Designing a minibinder for a Bursaphelenchus LIM protein

A tryptophan stood out on the target, a LIM zinc-binding domain-containing protein from Bursaphelenchus. It gave the second helix and tail of our 63-residue minibinder a broad surface to rest on, while the binder's strands paired with the target's own. Every structure and outcome here was predicted by a computer model, and none was tested at the bench.

The target sequence: MECAICQQRIVEQFALKAIGRYFHDECLRCSCCNGVLAEISRIFYHRDMLILCLTDYMRLYGKWGHCERCEKLIAPVEWVIKVNEYRFHVDCFDCYDCKTRFCVGDTCYVKDNRILCQSDYVKSCLV

The starting binder, our first running best: PPPPPITLDPDAIAKKILEEFEKEGGMFIPPIVDENGNIVEEMSEAEKIELIKKEFGFFAQPN

The predicted pose of the binder on its target:
């Protein structure tokens, strides 16, 4: 069993298997920053024959978005919250009316292209 | 008709993230093998979901 990077026999007790090939832990490095990927995370990123850490994956392949809350752009390297077709900065994901942040298990409601908590949604539906 | 409400279920969100990455490519979690090439550790879907929740935090994902 040979490492696909250094082309040496893998004599170690454990190896990584990916793309039909075998690798030393230390030989899988980000194509951009050269960081040892297994030291960063168990999650690796592969695209266009590159193997990448998350940071470089976002830098190379991230997309511009539009934040529905602040109406500013979301940069490719920024984290995004997606709700249906809407996108938000992490810090912009709150109820439009009361500005309360949404938590795990909460329900959010869409009215007039805005995201509302339940109580404000009910209020907005009253005549 | 009004759009349905959206429950912020972290397991469902992480599963959707995993499915989107698998569809577009990009994310992978390589299994660990022994010296004979036998798989000694491979994450289940449930374990991958927990890892995504830990790595990406509350509701967030790469853009």
């Amino acid at each position: 069993m040979e490492c696909a990077i250094c082309q040496q026999r893998i004599v170690e007790q454990f190896a990584l298997k990916a793309i039909g090939r075998y690798f030393h832990d230390e030989c899988l490095r980000c194509s951009c920053c050269n960081g040892v990927l297994a030291e960063i995370s168990r999650i690796f990123y592969h695209r266009d024959m590159l193997i990448l850490c998350l940071t470089d994956y976002m830098r190379l392949y991230g997309k511009w978005g539009h934040c529905e809350r602040c109406e500013k752009l979301i940069a490719p390297v920024e984290w995004v919250i997606k709700v249906n077709e809407y996108r938000f900065h992490v810090d912009c994901f709150d109820c439009y009316d009361c500005k309360t942040r949404f938590c795990v298990g909460d329900t959010c409601y869409v009215k007039d292209n805005r995201i509302l908590c339940q109580s404000d949604y009910v209020k907005s539906c009253l005549v | 008709p009004p759009p349905p409400p959206i429950t912020l279920d972290p397991d469902a969100i992480a599963k959707k993230i995993l499915e989107e990455f698998e569809k577009e490519g990009g994310m992978f979690i390589p299994p660990i093998v022994d010296e004979n090439g036998n798989i000694v550790e491979e994450m289940s879907e449930a374990e991958k979901i927990e890892l995504i929740k830990k790595e990406f935090g509350f509701f967030a994902q790469p853009n």

The first candidate carried L8Y+P30M+F56L. Binder L8, in the first strand, had nestled against target F93, F102 and D106. P30, in the third strand, had touched target L16 and F44, and F56, in the second helix, had met target L54 and that tryptophan, W79. The candidate scored level with the running best and was set aside. The pose shifted: Y8 lost the leucine's packing, M30 made a backbone hydrogen bond with target K17, and L56 added target I43. Gains and losses may have cancelled.

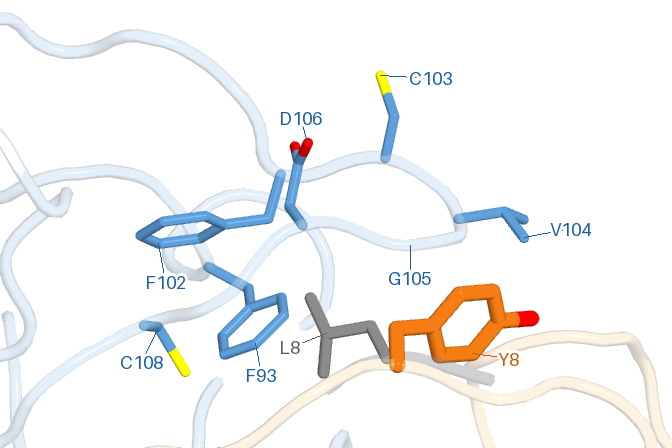
L8Y beside target F93, F102 and D106, with the old side chain gray, the new one orange and target residues blue. The close-ups each come from a single predicted structure, whose polar contacts are dashed; only those that persist from model to model count as bonds in the text.

Next came M43Y, at a loop methionine that leaned on target R42. The modelled interface held steady. The tyrosine hydrogen-bonded to that arginine while binder E41 lost its salt bridge to it, plausibly an even trade.

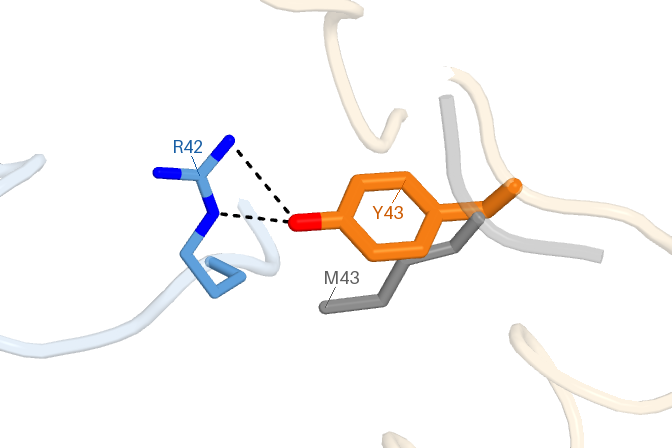
M43Y beside target R42.

P5G removed a proline that lay against target T107 and Y109. The result was about the same. Glycine only grazed those residues, and binder P3 left target V110 as binder P2 found target Y121, suggesting an adaptable N-terminus.

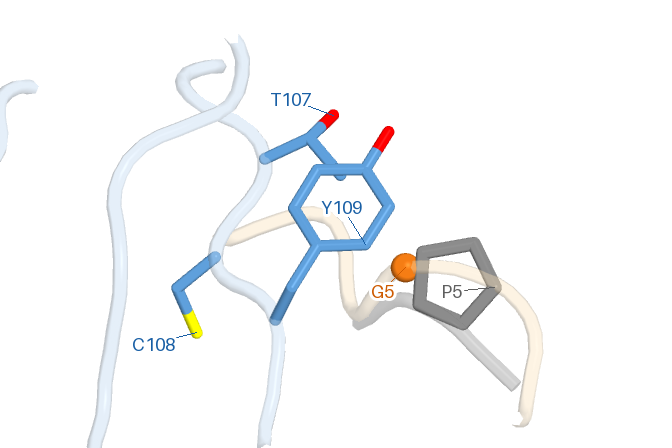
P5G near target T107, C108 and Y109.

Then came I6M+E35R+Q61L. Binder I6 had touched target V83, N84 and C108, E35 had made a backbone bond with target Q13, and Q61 had hydrogen-bonded to target K82. This candidate scored below the running best. The packing of M6 narrowed to target V83, R35 reached the backbone of target V11 and E12, and L61 gave up the bond to the lysine. The losses could explain the drop, though no substitution was isolated.

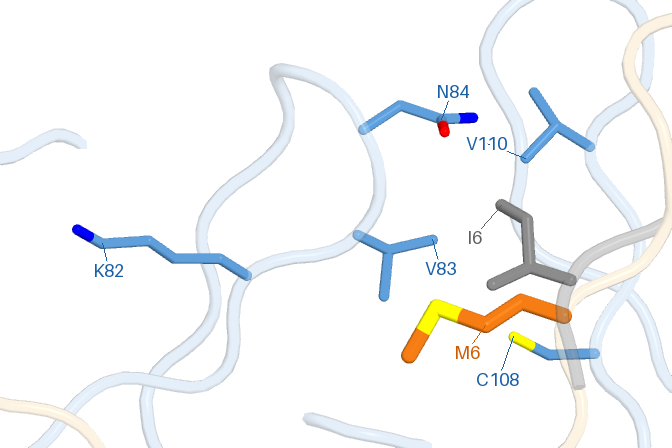
I6M among target V83, N84 and C108.

L8Y then appeared alone, replacing the leucine seated against target F93, F102 and D106. The modelled interface deteriorated sharply. Tyrosine touched target I81 and F93 but lost target F102 and the backbone bond to target G105. Its larger, polar-tipped ring probably fitted poorly, a cost that the other substitutions and shifted pose may have offset in the first candidate.

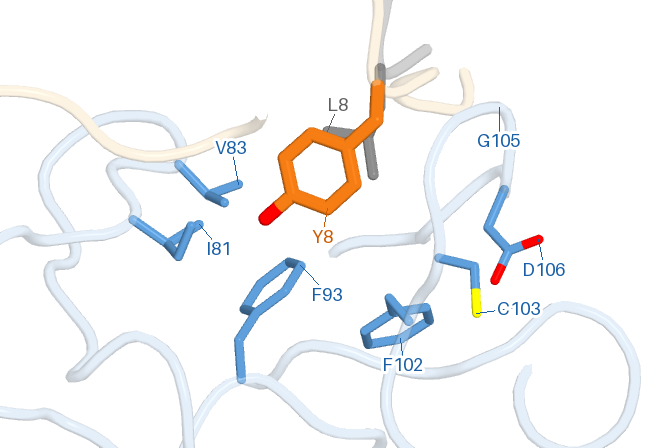
L8Y with target I81, F93, F102 and G105.

In P10E+G25V+N63D, the old proline had rested on target V104, the glycine had brushed target Y57, and the terminal asparagine had touched target V80 and bonded to the backbone of target K63. The candidate scored far below the running best. It could not be placed reliably on the target, so no contacts explained the fall.

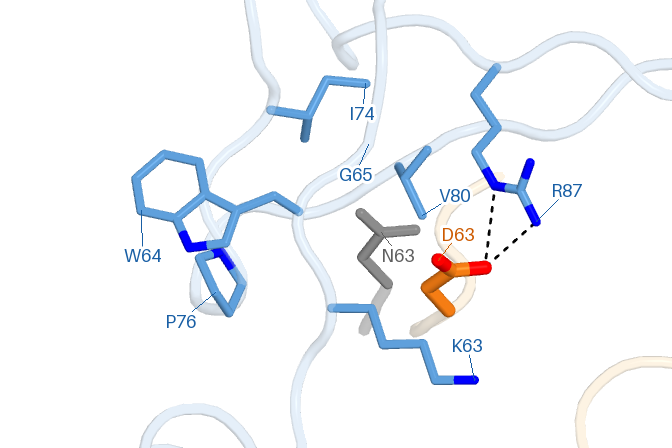
N63D near target K63, W64 and V80.

V40L lengthened a loop side chain lying against target F14. It made no appreciable difference. Leucine touched the same ring, and the extra carbon apparently added little.

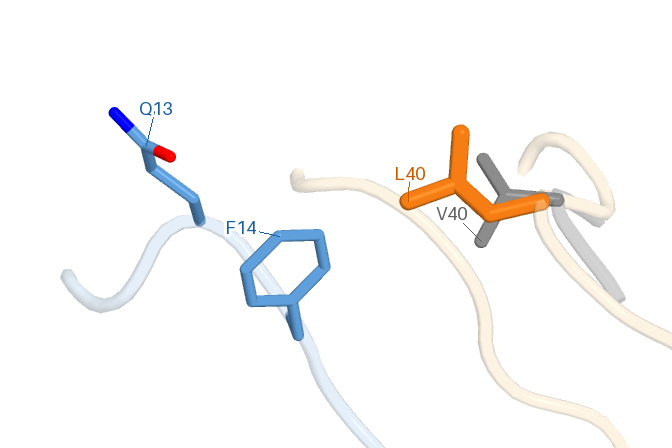
V40L beside target Q13 and F14.

The next candidate was L8T+M43W+F59R. Binder L8 had sat against target F93 and F102, M43 against target R42, and F59, in the tail, against target I81, C103 and V104. The modelled interface deteriorated. T8 kept target F93 and bonded to nearby backbone, W43 stayed on target R42, and R59 exchanged its packing for a bond to the backbone of target F102. Polar bonds seemed a poor replacement for hydrophobic contact, although the blame could not be divided.

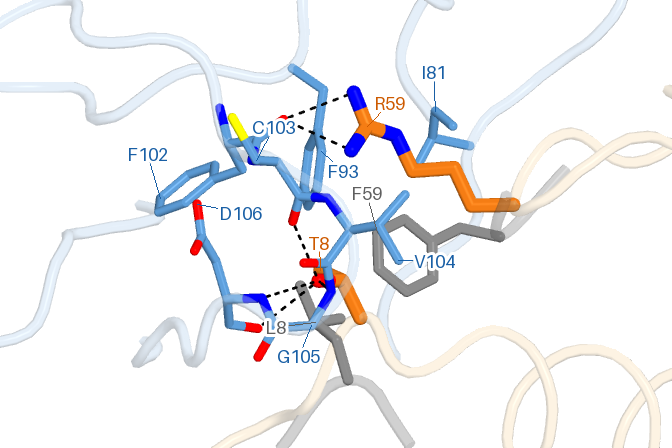
L8T+F59R around target I81, F93, F102 and V104.

F59S changed only the ring that covered target I81, C103 and V104. It scored below the running best, still the starting binder. Serine merely skimmed target V80, I81 and K82, presumably too small and polar to cover the patch.

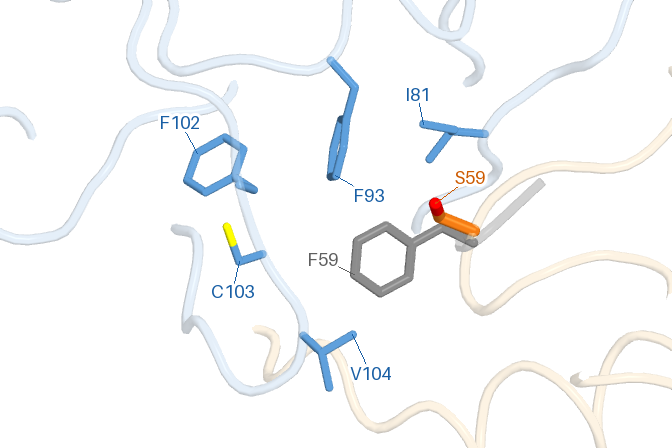
F59S facing target I81, C103 and V104.

D34I replaced a loop aspartate that hardly reached target M1, Q13 and F14. The modelled interface improved greatly, and this candidate became the running best. Isoleucine settled against target M1 and took over the backbone bond to target Q13 from binder E35. Farther away, binder E24 gained a salt bridge with target R47, and binder F21 moved from target Y57 to I43. The likely reason was that a hydrophobic, strand-favoring residue suited this edge and let the neighboring stretch of binder slide along by one position.

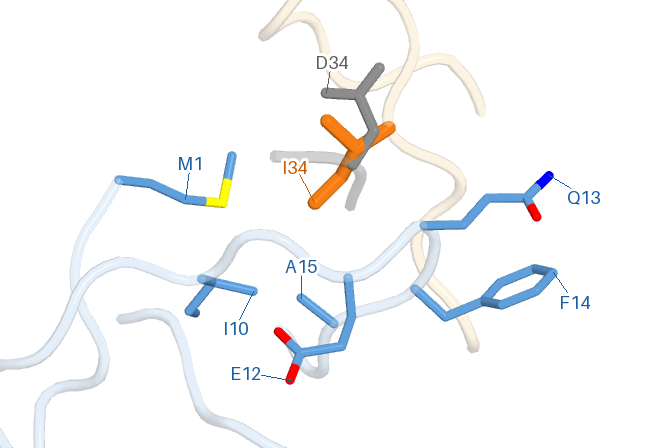
D34I among target M1, I10, Q13 and F14.

On that background came P10V+F56Y+F59E. Binder P10 had touched target V104, F56 had touched target W79, and F59 had covered target I81, F93, C103 and V104. This combination scored far below the running best. V10 kept its partner and Y56 added a hydrogen bond to target Y45, but E59 retained only target I81. A charge on that hydrophobic patch was the chief suspect, in keeping with the other losses of F59.

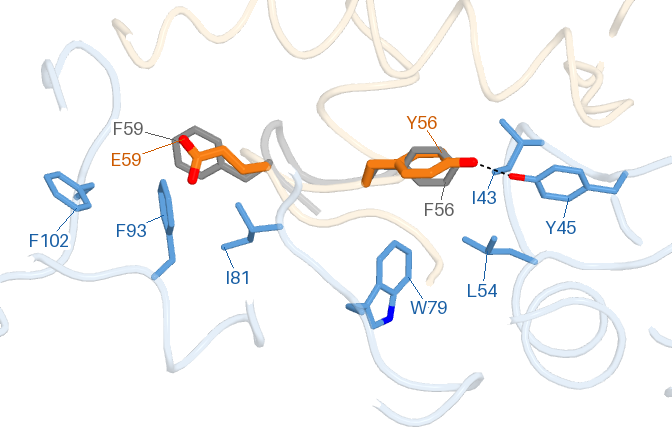
F56Y+F59E with target Y45, W79, I81 and F93.

E35K reversed the charge of a loop residue that by now had no lasting contact with the target. The candidate scored on a par with the running best and was not kept. Lysine found no steady partner either, which probably made the charge unimportant.

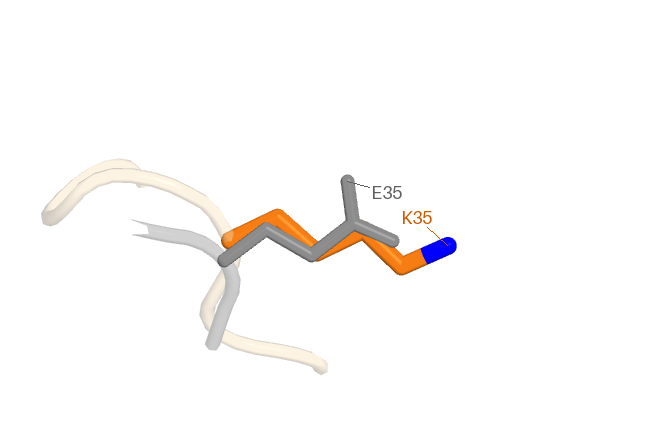
E35K, with no target residue close enough to be drawn.

F21W enlarged a ring in the first helix that lay against target I43 and Y45. A steep deterioration of the modelled interface followed. Tryptophan traded target I43 for Y57, and binder E24 lost its hydrogen bond to that tyrosine and its backbone bond to target R47. The bulkier ring may have disturbed its neighbors.

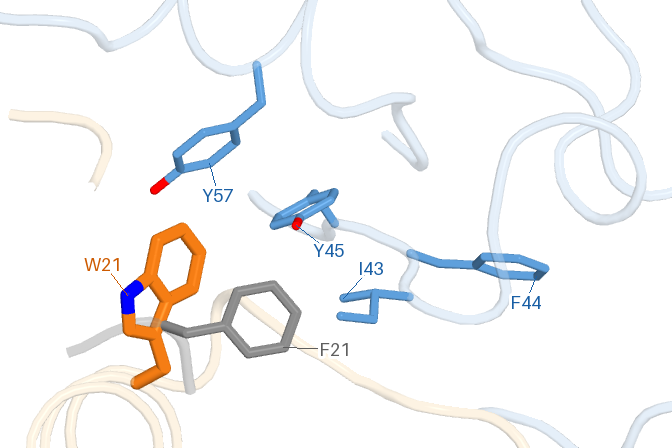
F21W beside target I43, Y45 and Y57.

I6Y+E24Q+F56L came next. Binder I6 had touched target V83 and N84, E24 had engaged target R47 and Y57, and F56 had rested on target W79. Together the substitutions scored below the running best. Y6 exchanged packing with target N84 for C108, L56 added target I43, and Q24 kept only the bond to target Y57. Neutral glutamine could not form the salt bridge, one plausible cost alongside the altered fit at binder position 6.

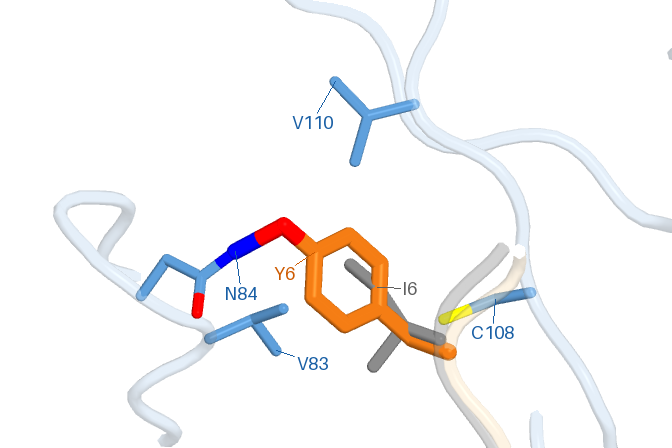
I6Y among target V83, N84, C108 and V110.

Another candidate combined F21Y+P30V+N36D. Binder F21 had lain against target I43 and Y45, P30 now only skirted target A15, L16 and K17, and N36 had no regular partner. It scored above the running best and took its place. Y21 preserved the packing and added a hydrogen bond to the backbone of target F44. V30 paired with the backbone of target K17, while D36 stayed free. Tyrosine supplied a hydroxyl, and valine a backbone NH that proline lacked. Either could have helped, but neither was tried alone.

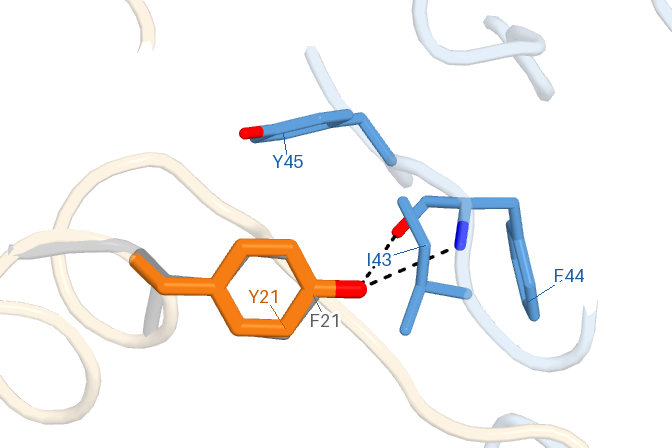
F21Y beside target I43, F44 and Y45.

Y21W+E24D+F28Y altered that new tyrosine, the glutamate paired with target R47 and Y57, and a second-strand ring touching target I43. The modelled interface deteriorated. W21 hydrogen-bonded to target Y45 instead of F44, D24 lost the salt bridge, and Y28 made only glancing contact. Aspartate was perhaps too short to reach the arginine, though either ring could also have contributed.

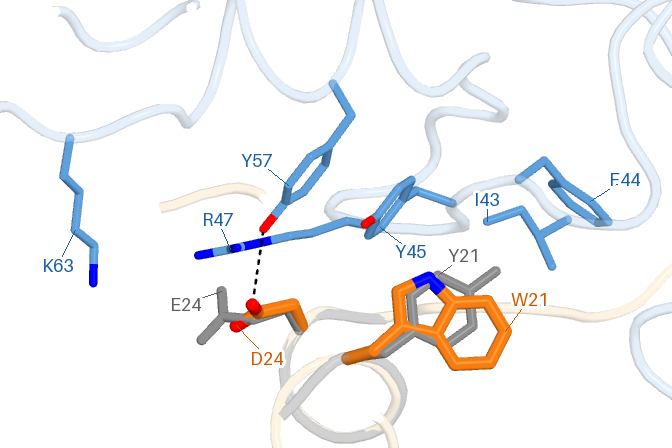
Y21W+E24D near target F44, Y45, R47 and Y57.

E55P replaced a second-helix glutamate that leaned on target I43. It scored below the running best. Proline touched target I43 and L54, but binder L51 lost its hold on that isoleucine. Unable to donate a backbone hydrogen bond, proline probably strained the helix.

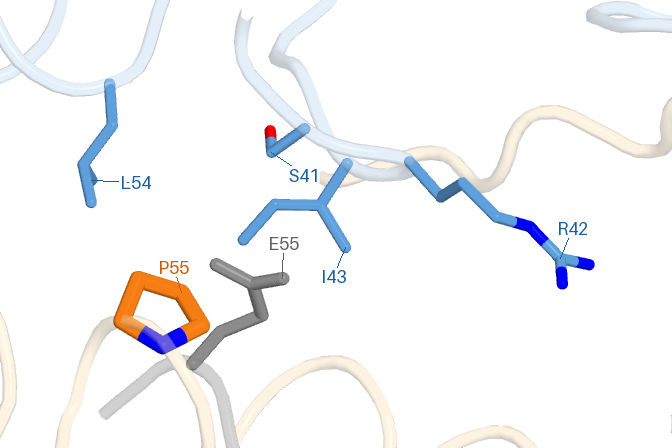
E55P near target S41, I43 and L54.

The overall best design therefore carried F21Y+P30V+D34I+N36D. It scored far above the start, and its interface was predicted with confidence.

Its sequence: PPPPPITLDPDAIAKKILEEYEKEGGMFIVPIVIEDGNIVEEMSEAEKIELIKKEFGFFAQPN

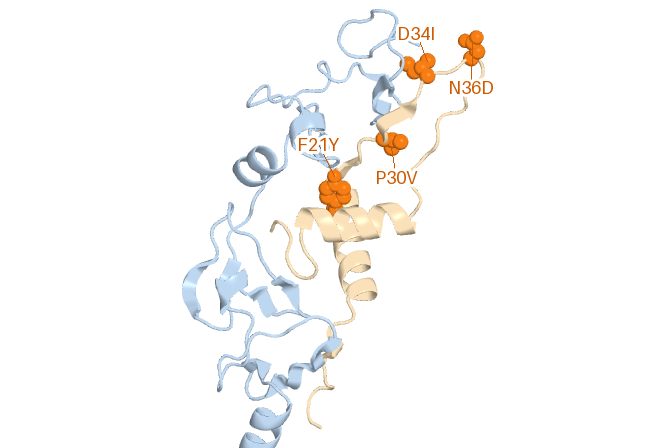
The final complex, with the target pale blue, the binder pale orange and the side chains that differ from the start as orange spheres.

So what did this target want? The predictions favored backbone pairing along target Q13, A15 and K17, supplied by binder I34, I32 and V30, all hydrophobic, strand-friendly residues. The evidence was clearest at position 34, where isoleucine also covered target M1. They favored leucine at binder position 8 and phenylalanine at 59 over the hydrophobic patch around target F93, with binder F56, A60 and P62 resting on target W79. At binder position 21 they favored a single aromatic ring against target I43 and Y45, possibly best as tyrosine. More tentatively, they favored isoleucine at binder position 6 and, at 24, a glutamate reaching target R47.

The choices to avoid, by these predictions, were small polar or charged residues at binder position 59, tyrosine on its own at 8, tryptophan at 21 and proline at 55. The loop substitutions at 5, 35, 40 and 43 mattered little. On this target, the predictions favored new hydrogen bonds when the hydrophobic packing around them stayed intact.